The target was an ArnR1-like winged helix-turn-helix domain-containing protein from Candidatus Bathyarchaeota archaeon.

Target sequence: MSDKLAEYLSNYIQERVGVFKKYMLAALNNRDHCLWYLESSAGMLLPSSDLKNCELLRDAKIFTEDVRVSRNGRNTYKVFCLTEFGKQLAEEMLKESSATPDTEEDSGKTRT

Starting binder sequence: MDLELIVKTVVILFSSSSKSEEEVIEKAARLIKKFLEKEVGEEEAEKIINELVPRMKEILREVQRRRQ

The two are predicted to dock like this:
Amino acid sequence: MSDKLAEYLSNYIQERVGVFKKYMLAALNNRDHCLWYLESSAGMLLPSSDLKNCELLRDAKIFTEDVRVSRNGRNTYKVFCLTEFGKQLAEEMLKESSATPDTEEDSGKTRT
Amino acid sequence: MDLELIVKTVVILFSSSSKSEEEVIEKAARLIKKFLEKEVGEEEAEKIINELVPRMKEILREVQRRRQ
């Protein structure tokens, strides 16, 4: 059982590597380093394949998982935030995506 | 902690680069070792990562074989 599950997850990850990189880099680009997914609205659960992909990254210790409720209480979100390990992985992948070292547009001395 | 899943995920994430096998494994091992140091301490992390390197190579070679 567990050997077949581990093999299934390994094959799934191979097929989805570009998608997993996309989630990790998107989270890194957000100010909170998190991705927010609407899980339910007005008490109805909403299906999402994005949740499954992020749950696999949680299982690999790349994301944490939390549940957050909107101010009005009607919406529930799954929130996946980069761990320190996940951030380090994402930063390494960002370096690989940047074939040339472009300037960060760091003007340096002036602020407006 | 599912160490096999962590190792497979990291190796596969870096497997798509045009870098050599040695460069991919060195990077994966370094990042996984840093994670392990927080879990079990530096000495045990070193032992574990040294045992994991052959497994990382197997995974990378299998990924490359499947792409054929």

Every structure and binding effect described here was predicted by computation, not measured.

## Design 1: L31Q/F35Q

L31Q/F35Q, in the binder's second helix, likely made a far poorer binder than the starting design. Leu31 had rested against the target's Leu89 and Glu92, and Phe35 against its Lys61 and Phe85. With two glutamines, the binder could not be placed reliably, perhaps because polar amides made a poor cover for this largely nonpolar surface. The starting design was kept.

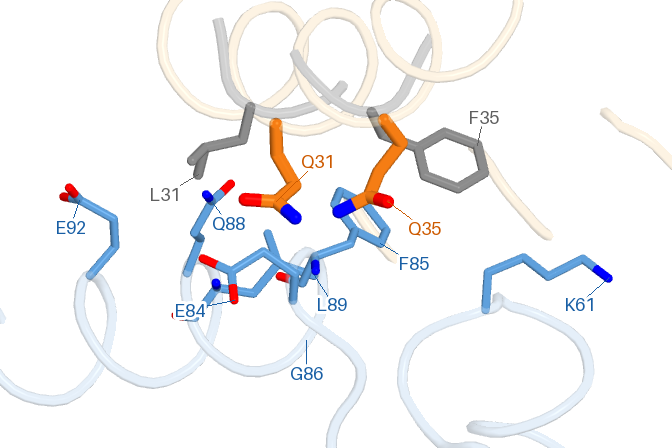
L31Q/F35Q overlaid on the earlier pose near target Lys61, Phe85, Leu89 and Glu92, with old side chains gray, new ones orange and target residues blue. In every panel, a dashed line is a polar contact in that particular model; the description keeps to bonds found in a majority of the models.

## Design 2: L13Y/F35T

L13Y/F35T was predicted to weaken binding greatly. Leu13, in the binder's first helix, had nestled among the target's Phe20, Met24 and Met93, with a backbone hydrogen bond to Lys21. No dependable pose emerged. Tyrosine may have crowded that site, while threonine probably fell short of the surface Phe35 had covered.

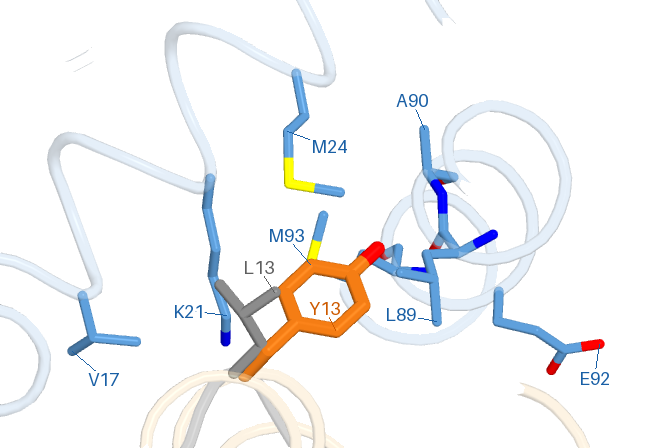
L13Y overlaid on the earlier pose near target Lys21, Met24 and Met93.

## Design 3: I6N/V10W/I12L

With I6N/V10W/I12L, predicted binding fell steeply. Along the binder's first helix, Ile6 had met the target's Ala60, Lys61 and Phe85, Val10 its Phe85 and Leu89, and Ile12 its Ile13 and Val17. The new pose was uncertain. A polar asparagine and a bulky tryptophan were likelier causes than the conservative leucine, though none was tested alone.

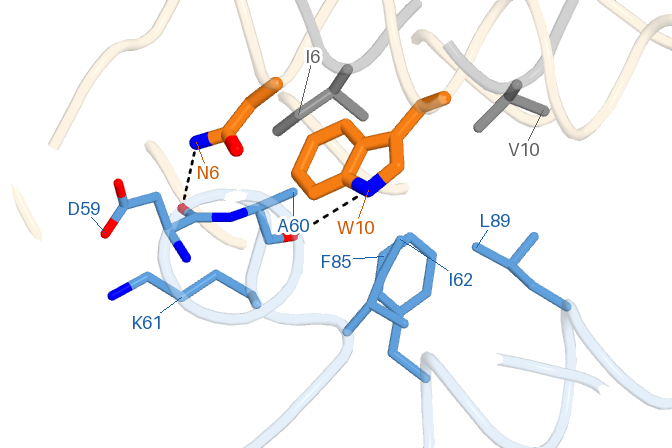
I6N/V10W near target Ala60, Lys61, Phe85 and Leu89.

## Design 4: L5K/L13K

Carrying L5K/L13K, the binder was probably much weaker than the best design so far. Leu5 had lain against the target's Asp59 and Ala60, and Leu13 among its phenylalanine and methionines. The model found no convincing arrangement for the lysines. Burying a charge at position 13, close to the target's own Lys21, was a plausible cost.

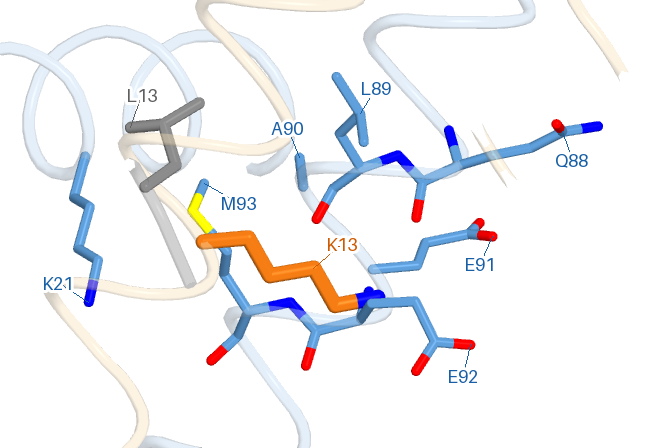
L13K overlaid on the earlier pose near target Lys21, Leu89 and Met93.

## Design 5: K27Y/K38N

The prediction judged K27Y/K38N highly detrimental. Lys27, in the binder's second helix, had formed salt bridges with the target's Glu92 and Glu96. Tyrosine still touched Glu92 but could pair with neither charge, and a new bridge from binder Lys19 to Glu96 evidently did not compensate. Asn38 gave up only a glancing contact with target Glu84, so the lost bridges seemed the likelier cause.

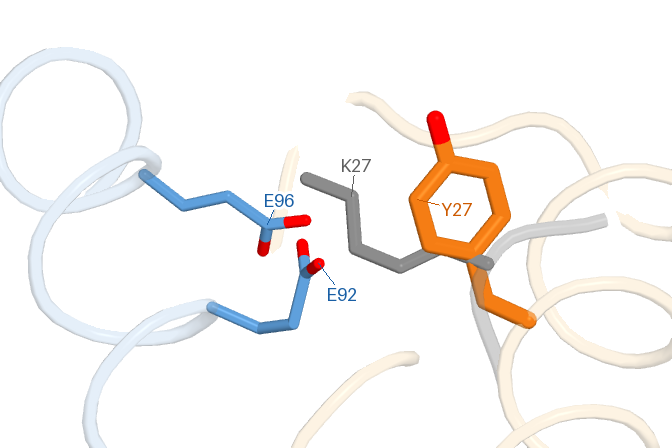
K27Y beside target Glu92 and Glu96.

## Design 6: F14K/S16D/R66Y

F14K/S16D/R66Y likely gave a much poorer binder than the best design so far. Phe14 had covered the target's Leu89, Glu92 and Met93, whereas lysine formed salt bridges with Glu92 and Glu96. Asp16 turned a hydrogen bond with target Lys21 into another bridge. In the third helix, Tyr66 traded a hydrogen bond to target Asn11 for contact with Ala6 and Ser10. The added charge pairs apparently could not repay the lost nonpolar burial, including that of binder Leu13 against target Met24.

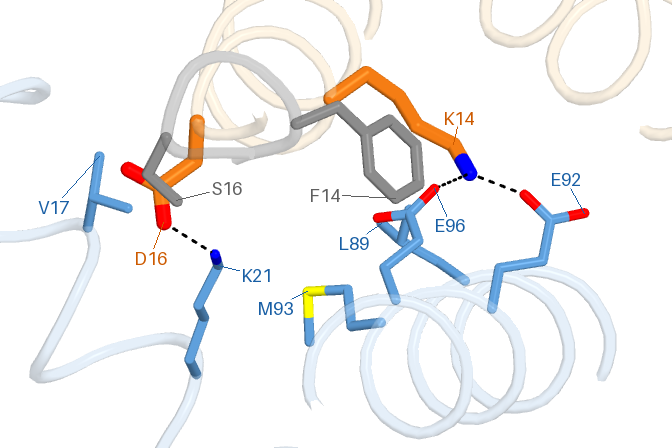
F14K/S16D near target Lys21, Leu89, Glu92, Met93 and Glu96.

## Design 7: I6Q/L13T

I6Q/L13T sharply weakened the modelled binding. The binder's Ile6 had sat by target Ala60 and Phe85, and its Leu13 by target Phe20 and Met24. With both made polar, no trustworthy pose remained, suggesting that at least one of these sites depended on hydrocarbon contact.

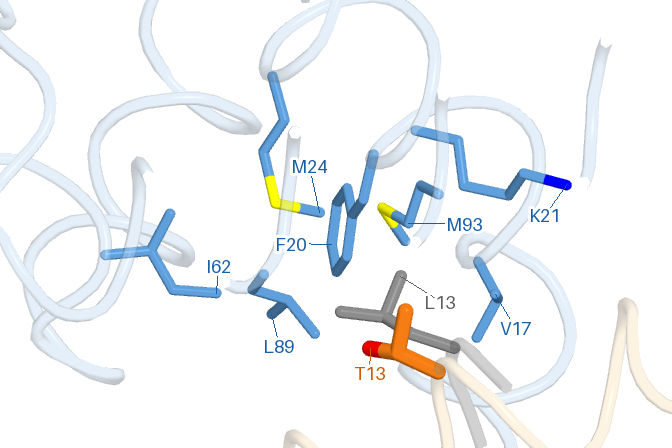
L13T near target Phe20, Lys21, Met24 and Met93.

## Design 8: L13F/V63F

Predicted binding dropped a long way with L13F/V63F. Both edits enlarged a nonpolar side chain, one facing the target's Phe20, Met24 and Met93, the other reaching from the binder's third helix to target Gln14. The complex could not be modelled with confidence. Hydrophobicity alone was apparently not enough, and either ring may have been the wrong shape for its site.

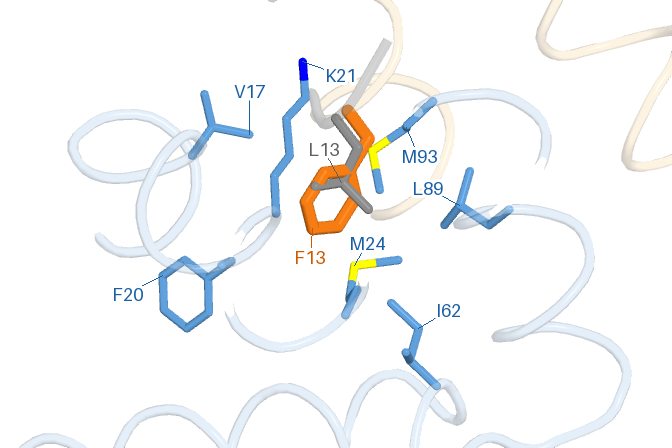
L13F near target Phe20, Met24 and Met93.

## Design 9: I6M/K8N/R30K

With I6M/K8N/R30K, the binder was probably weaker than the best design so far. Met6 kept isoleucine's contacts with the target's Lys61 and Phe85 but lost Ala60. Asn8 only brushed target Ala6, where lysine had made no lasting contact. Lys30 kept arginine's charge but not its salt bridge to target Glu92, perhaps for lack of reach. Either loss could have contributed.

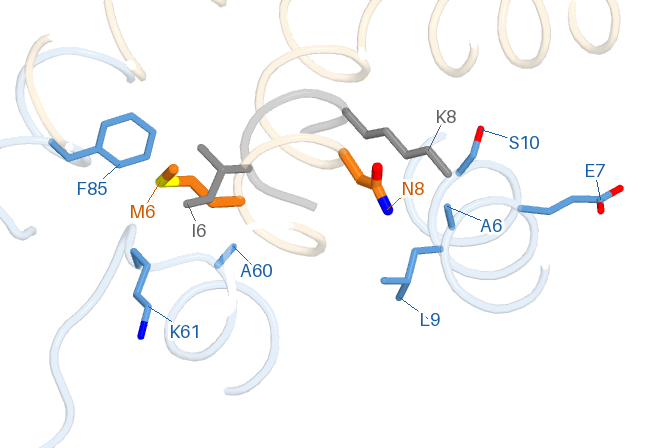
I6M/K8N near target Ala6, Ala60, Lys61 and Phe85.

## Design 10: I6V/S16R/K27R

I6V/S16R/K27R was computed to be detrimental. Val6 touched the same target residues as isoleucine, with one carbon fewer. Arg16 exchanged serine's hydrogen bond to target Lys21 for one to the Gln14 backbone, and leaned on target Val17. Arg27 bridged to target Glu96 but let go of Glu92, so here too keeping a charge did not preserve its pairings.

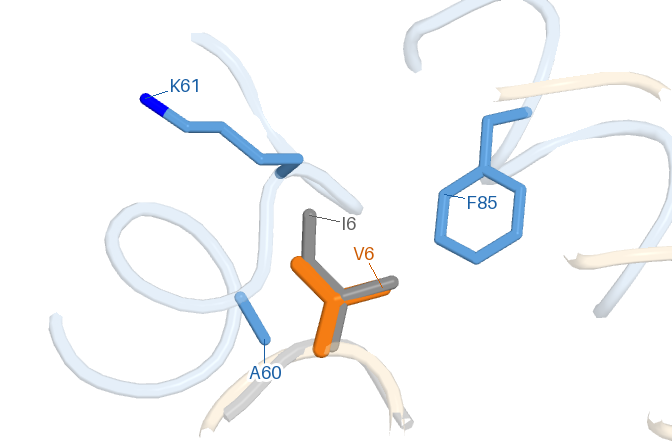
I6V beside target Ala60, Lys61 and Phe85.

## Design 11: I6V/K34R

I6V/K34R likely produced a poorer binder than the best design so far. Arg34, like the lysine before it, only grazed the target's Gln88. Val6 still met target Lys61 and Phe85 but this time missed Ala60. The shorter side chain may have filled the site less well, although the arginine's share was not isolated.

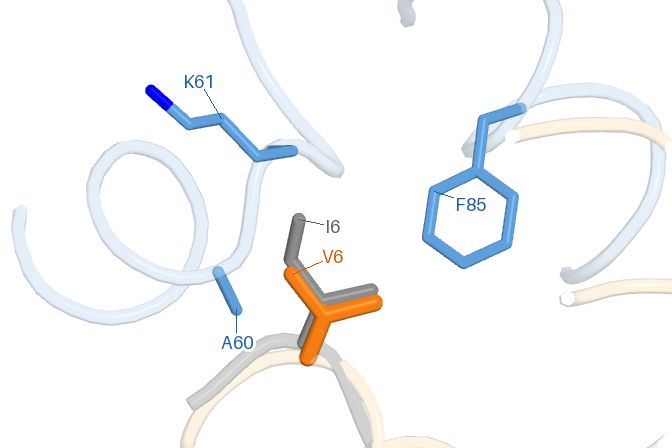
I6V near target Ala60, Lys61 and Phe85.

## Design 12: T9V/F14L

T9V/F14L was predicted to strengthen binding. Valine kept threonine's contact with the target's Ala60 while replacing a hydroxyl with a methyl, probably making the position easier to bury. Leu14 held on to target Leu89 but gave up the ring's contacts with Glu92 and Met93. Elsewhere, binder Ser17 gained a hydrogen bond to target Glu96, and binder Leu13 gained target Val17 while losing Met24. A smaller but still nonpolar residue at 14 may have let the helix settle better. Both edits were carried forward.

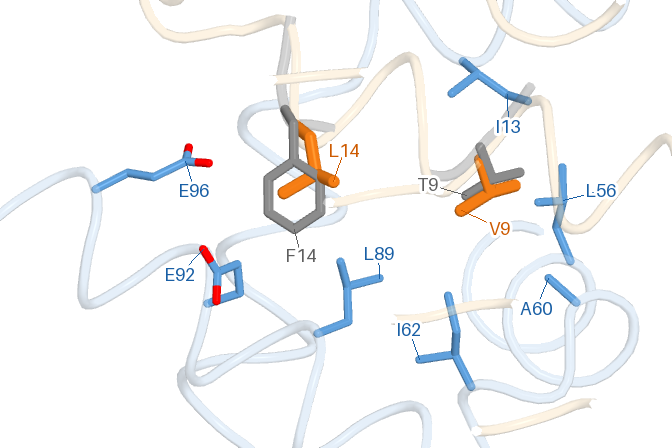
T9V/F14L near target Ala60, Leu89 and Glu92.

## Design 13: I6W/I12T/K34Y

With I6W/I12T/K34Y, predicted binding moved far below that of the best design so far. The binder's Ile12 had by now been resting on target Ile13 and Gln14, and its Lys34 on target Gln88. The variant had no credible pose. Tryptophan may have overfilled Ile6's place beside target Ala60, Lys61 and Phe85, but the three effects could not be separated.

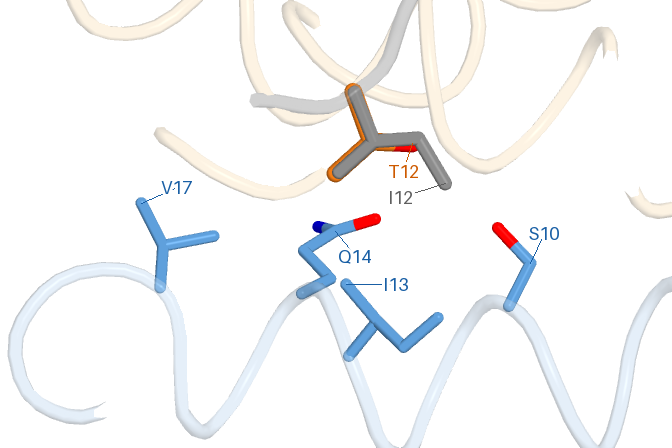
I12T near target Ser10, Ile13, Gln14 and Val17.

## Design 14: I6V/L14K/I32G

Carrying I6V/L14K/I32G, the binder was expected to be much weaker, and its placement became unreliable. The binder's Ile6 and Ile32 had both touched target Phe85, and its Leu14 had covered target Leu89. The edits removed hydrocarbon from around the ring and brought a charge to the leucine. Glycine may also have loosened the binder's second helix.

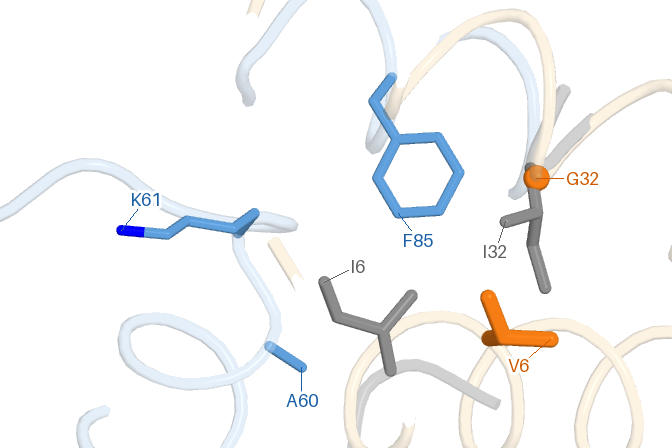
I6V/I32G overlaid on the earlier pose near target Ala60, Lys61 and Phe85.

## Design 15: K34H/K38R

The model found K34H/K38R inconsequential. His34 replaced lysine's contact with the target's Gln88 with a hydrogen bond, and Arg38 remained barely within reach of target Glu84. The bridge to target Glu96 passed from binder Lys27 to Lys19. These looked like even exchanges at the rim of the interface, and the edits were not kept.

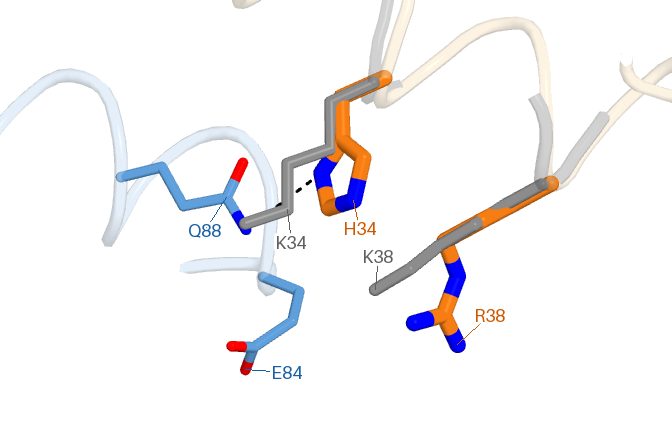
K34H/K38R beside target Glu84 and Gln88.

## Design 16: K8Q/I12Q/S17V

K8Q/I12Q/S17V likely made a better binder than the best design so far. Gln8 kept lysine's hydrogen bond to the target's Ser10 and lay against Ser10 and Ile13 instead of Leu9. Gln12 preserved isoleucine's contacts with target Ile13 and Gln14 while adding hydrogen bonds to Ser10 and to the backbone of Ser10 and Gln14. Glutamine seemed suited to this partly polar surface, offering both a carbon stem and an amide.

Binder Val17 gave up serine's hydrogen bond to target Glu96 for contact with Lys21, Met93 and Glu96. Nearby, binder Leu13 gained contact with target Phe20 and Lys21, though binder Ser16 lost its bond to Lys21. All three edits were carried forward, sharing the credit.

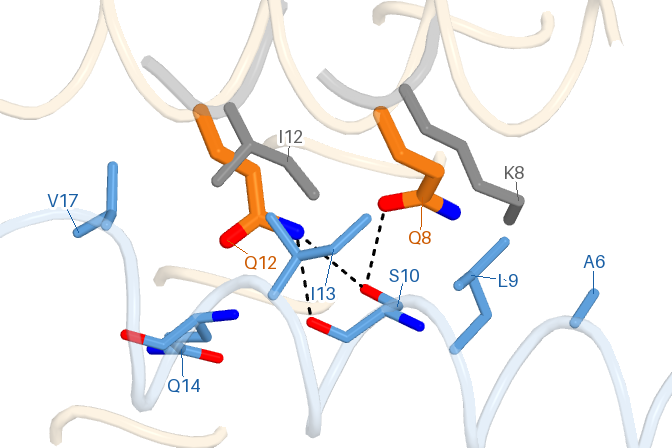
K8Q/I12Q near target Leu9, Ser10, Ile13 and Gln14.

## Design 17: L5F/I32M/F35M

L5F/I32M/F35M left predicted binding essentially unchanged. Phe5 kept leucine's contacts with the target's Leu9, Leu56, Asp59 and Ala60 and added Ile13. Both methionines stayed on target Phe85, though Met35 lost Lys61. These positions appeared to tolerate other sizeable nonpolar residues, but the edits were not adopted.

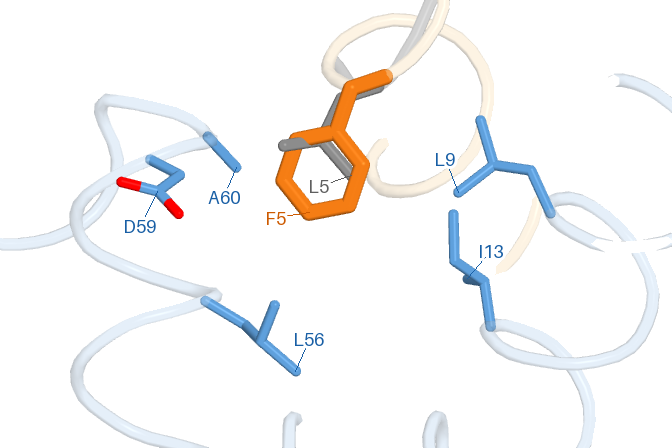
L5F near target Leu9, Ile13, Leu56, Asp59 and Ala60.

## Design 18: E4A/S16M/R67M

Predicted binding moved neither up nor down with E4A/S16M/R67M. Binder positions 4 and 67 only skimmed the target before and after. Met16 added target Gly18 to serine's contact with target Val17, but binder Gln12 lost a hydrogen bond to target Ser10. Gains and losses may have cancelled, and the edits were set aside.

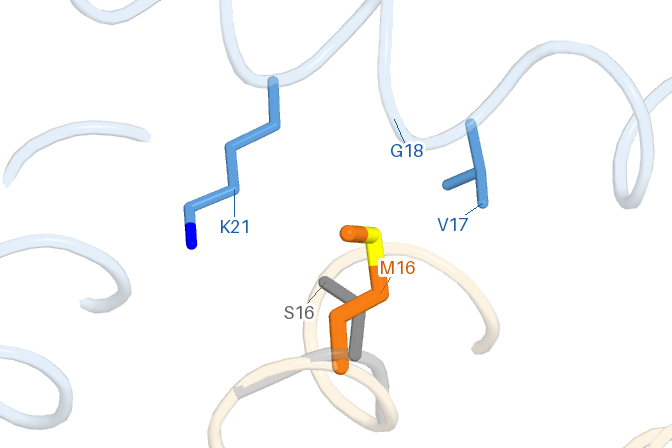
S16M near target Val17, Gly18 and Lys21.

## Design 19: E4D/R65F

Carrying E4D/R65F, the binder was probably no different from the best design so far. Asp4, like glutamate, made only marginal contact with the target's Ala6 and Leu9, and Phe65 lost arginine's faint contact with target Glu7. Both positions seemed too peripheral to matter, and neither edit was retained.

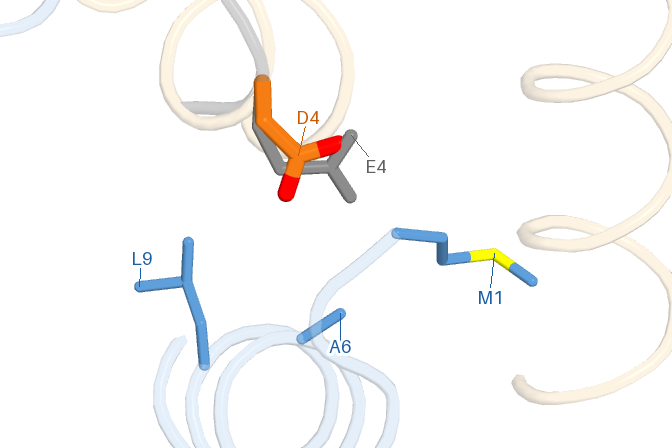
E4D near target Met1, Ala6 and Leu9.

## What the predictions favored

The best design overall was design 16, which carried K8Q/T9V/I12Q/F14L/S17V. It had a confidently modelled interface and was predicted to bind far better than the starting design.

Final binder sequence: MDLELIVQVVVQLLSSVSKSEEEVIEKAARLIKKFLEKEVGEEEAEKIINELVPRMKEILREVQRRRQ

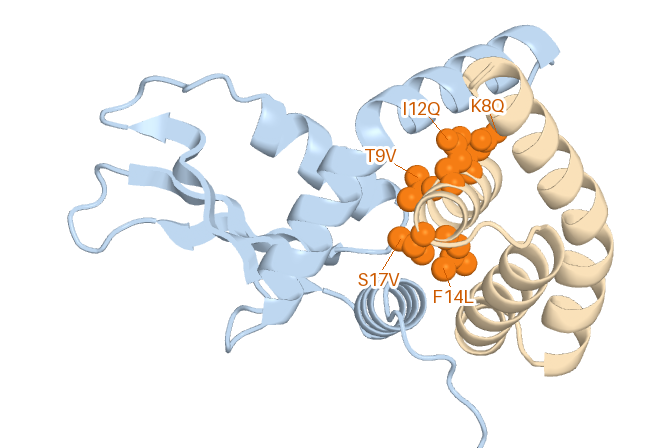
The final complex, with the target pale blue, the binder pale orange and side chains that differ from the start as orange spheres.

The predictions favored a first helix presenting medium-sized aliphatic side chains: Ile6 against the target's Ala60, Lys61 and Phe85, Val9 against its Ile13 and Ala60, Val10 and Leu14 against its Leu89, and Leu13 and Val17 around its Lys21 and Met93. Every design that altered Ile6 or Leu13 fared worse, though always with other edits present. Binder positions 5, 31, 32 and 35 extended the nonpolar face, with some latitude in shape at 5, 32 and 35.

Around that face, the predictions favored specific polar partners: binder Gln8 and Gln12 for the target's Ser10 to Gln14 stretch, Lys27 for its Glu92 and Glu96, and Arg30 for its Glu92. In the third helix, Val63 and Arg66 also held target Gln14, while edits at the marginal positions 4, 65 and 67 brought no gain.

The changes to avoid, on these predictions, were polar or charged residues in the nonpolar face, large rings at binder positions 6, 10 and 13, and loss of the salt bridges to target Glu92. New salt bridges did not appear to make up for lost nonpolar contact.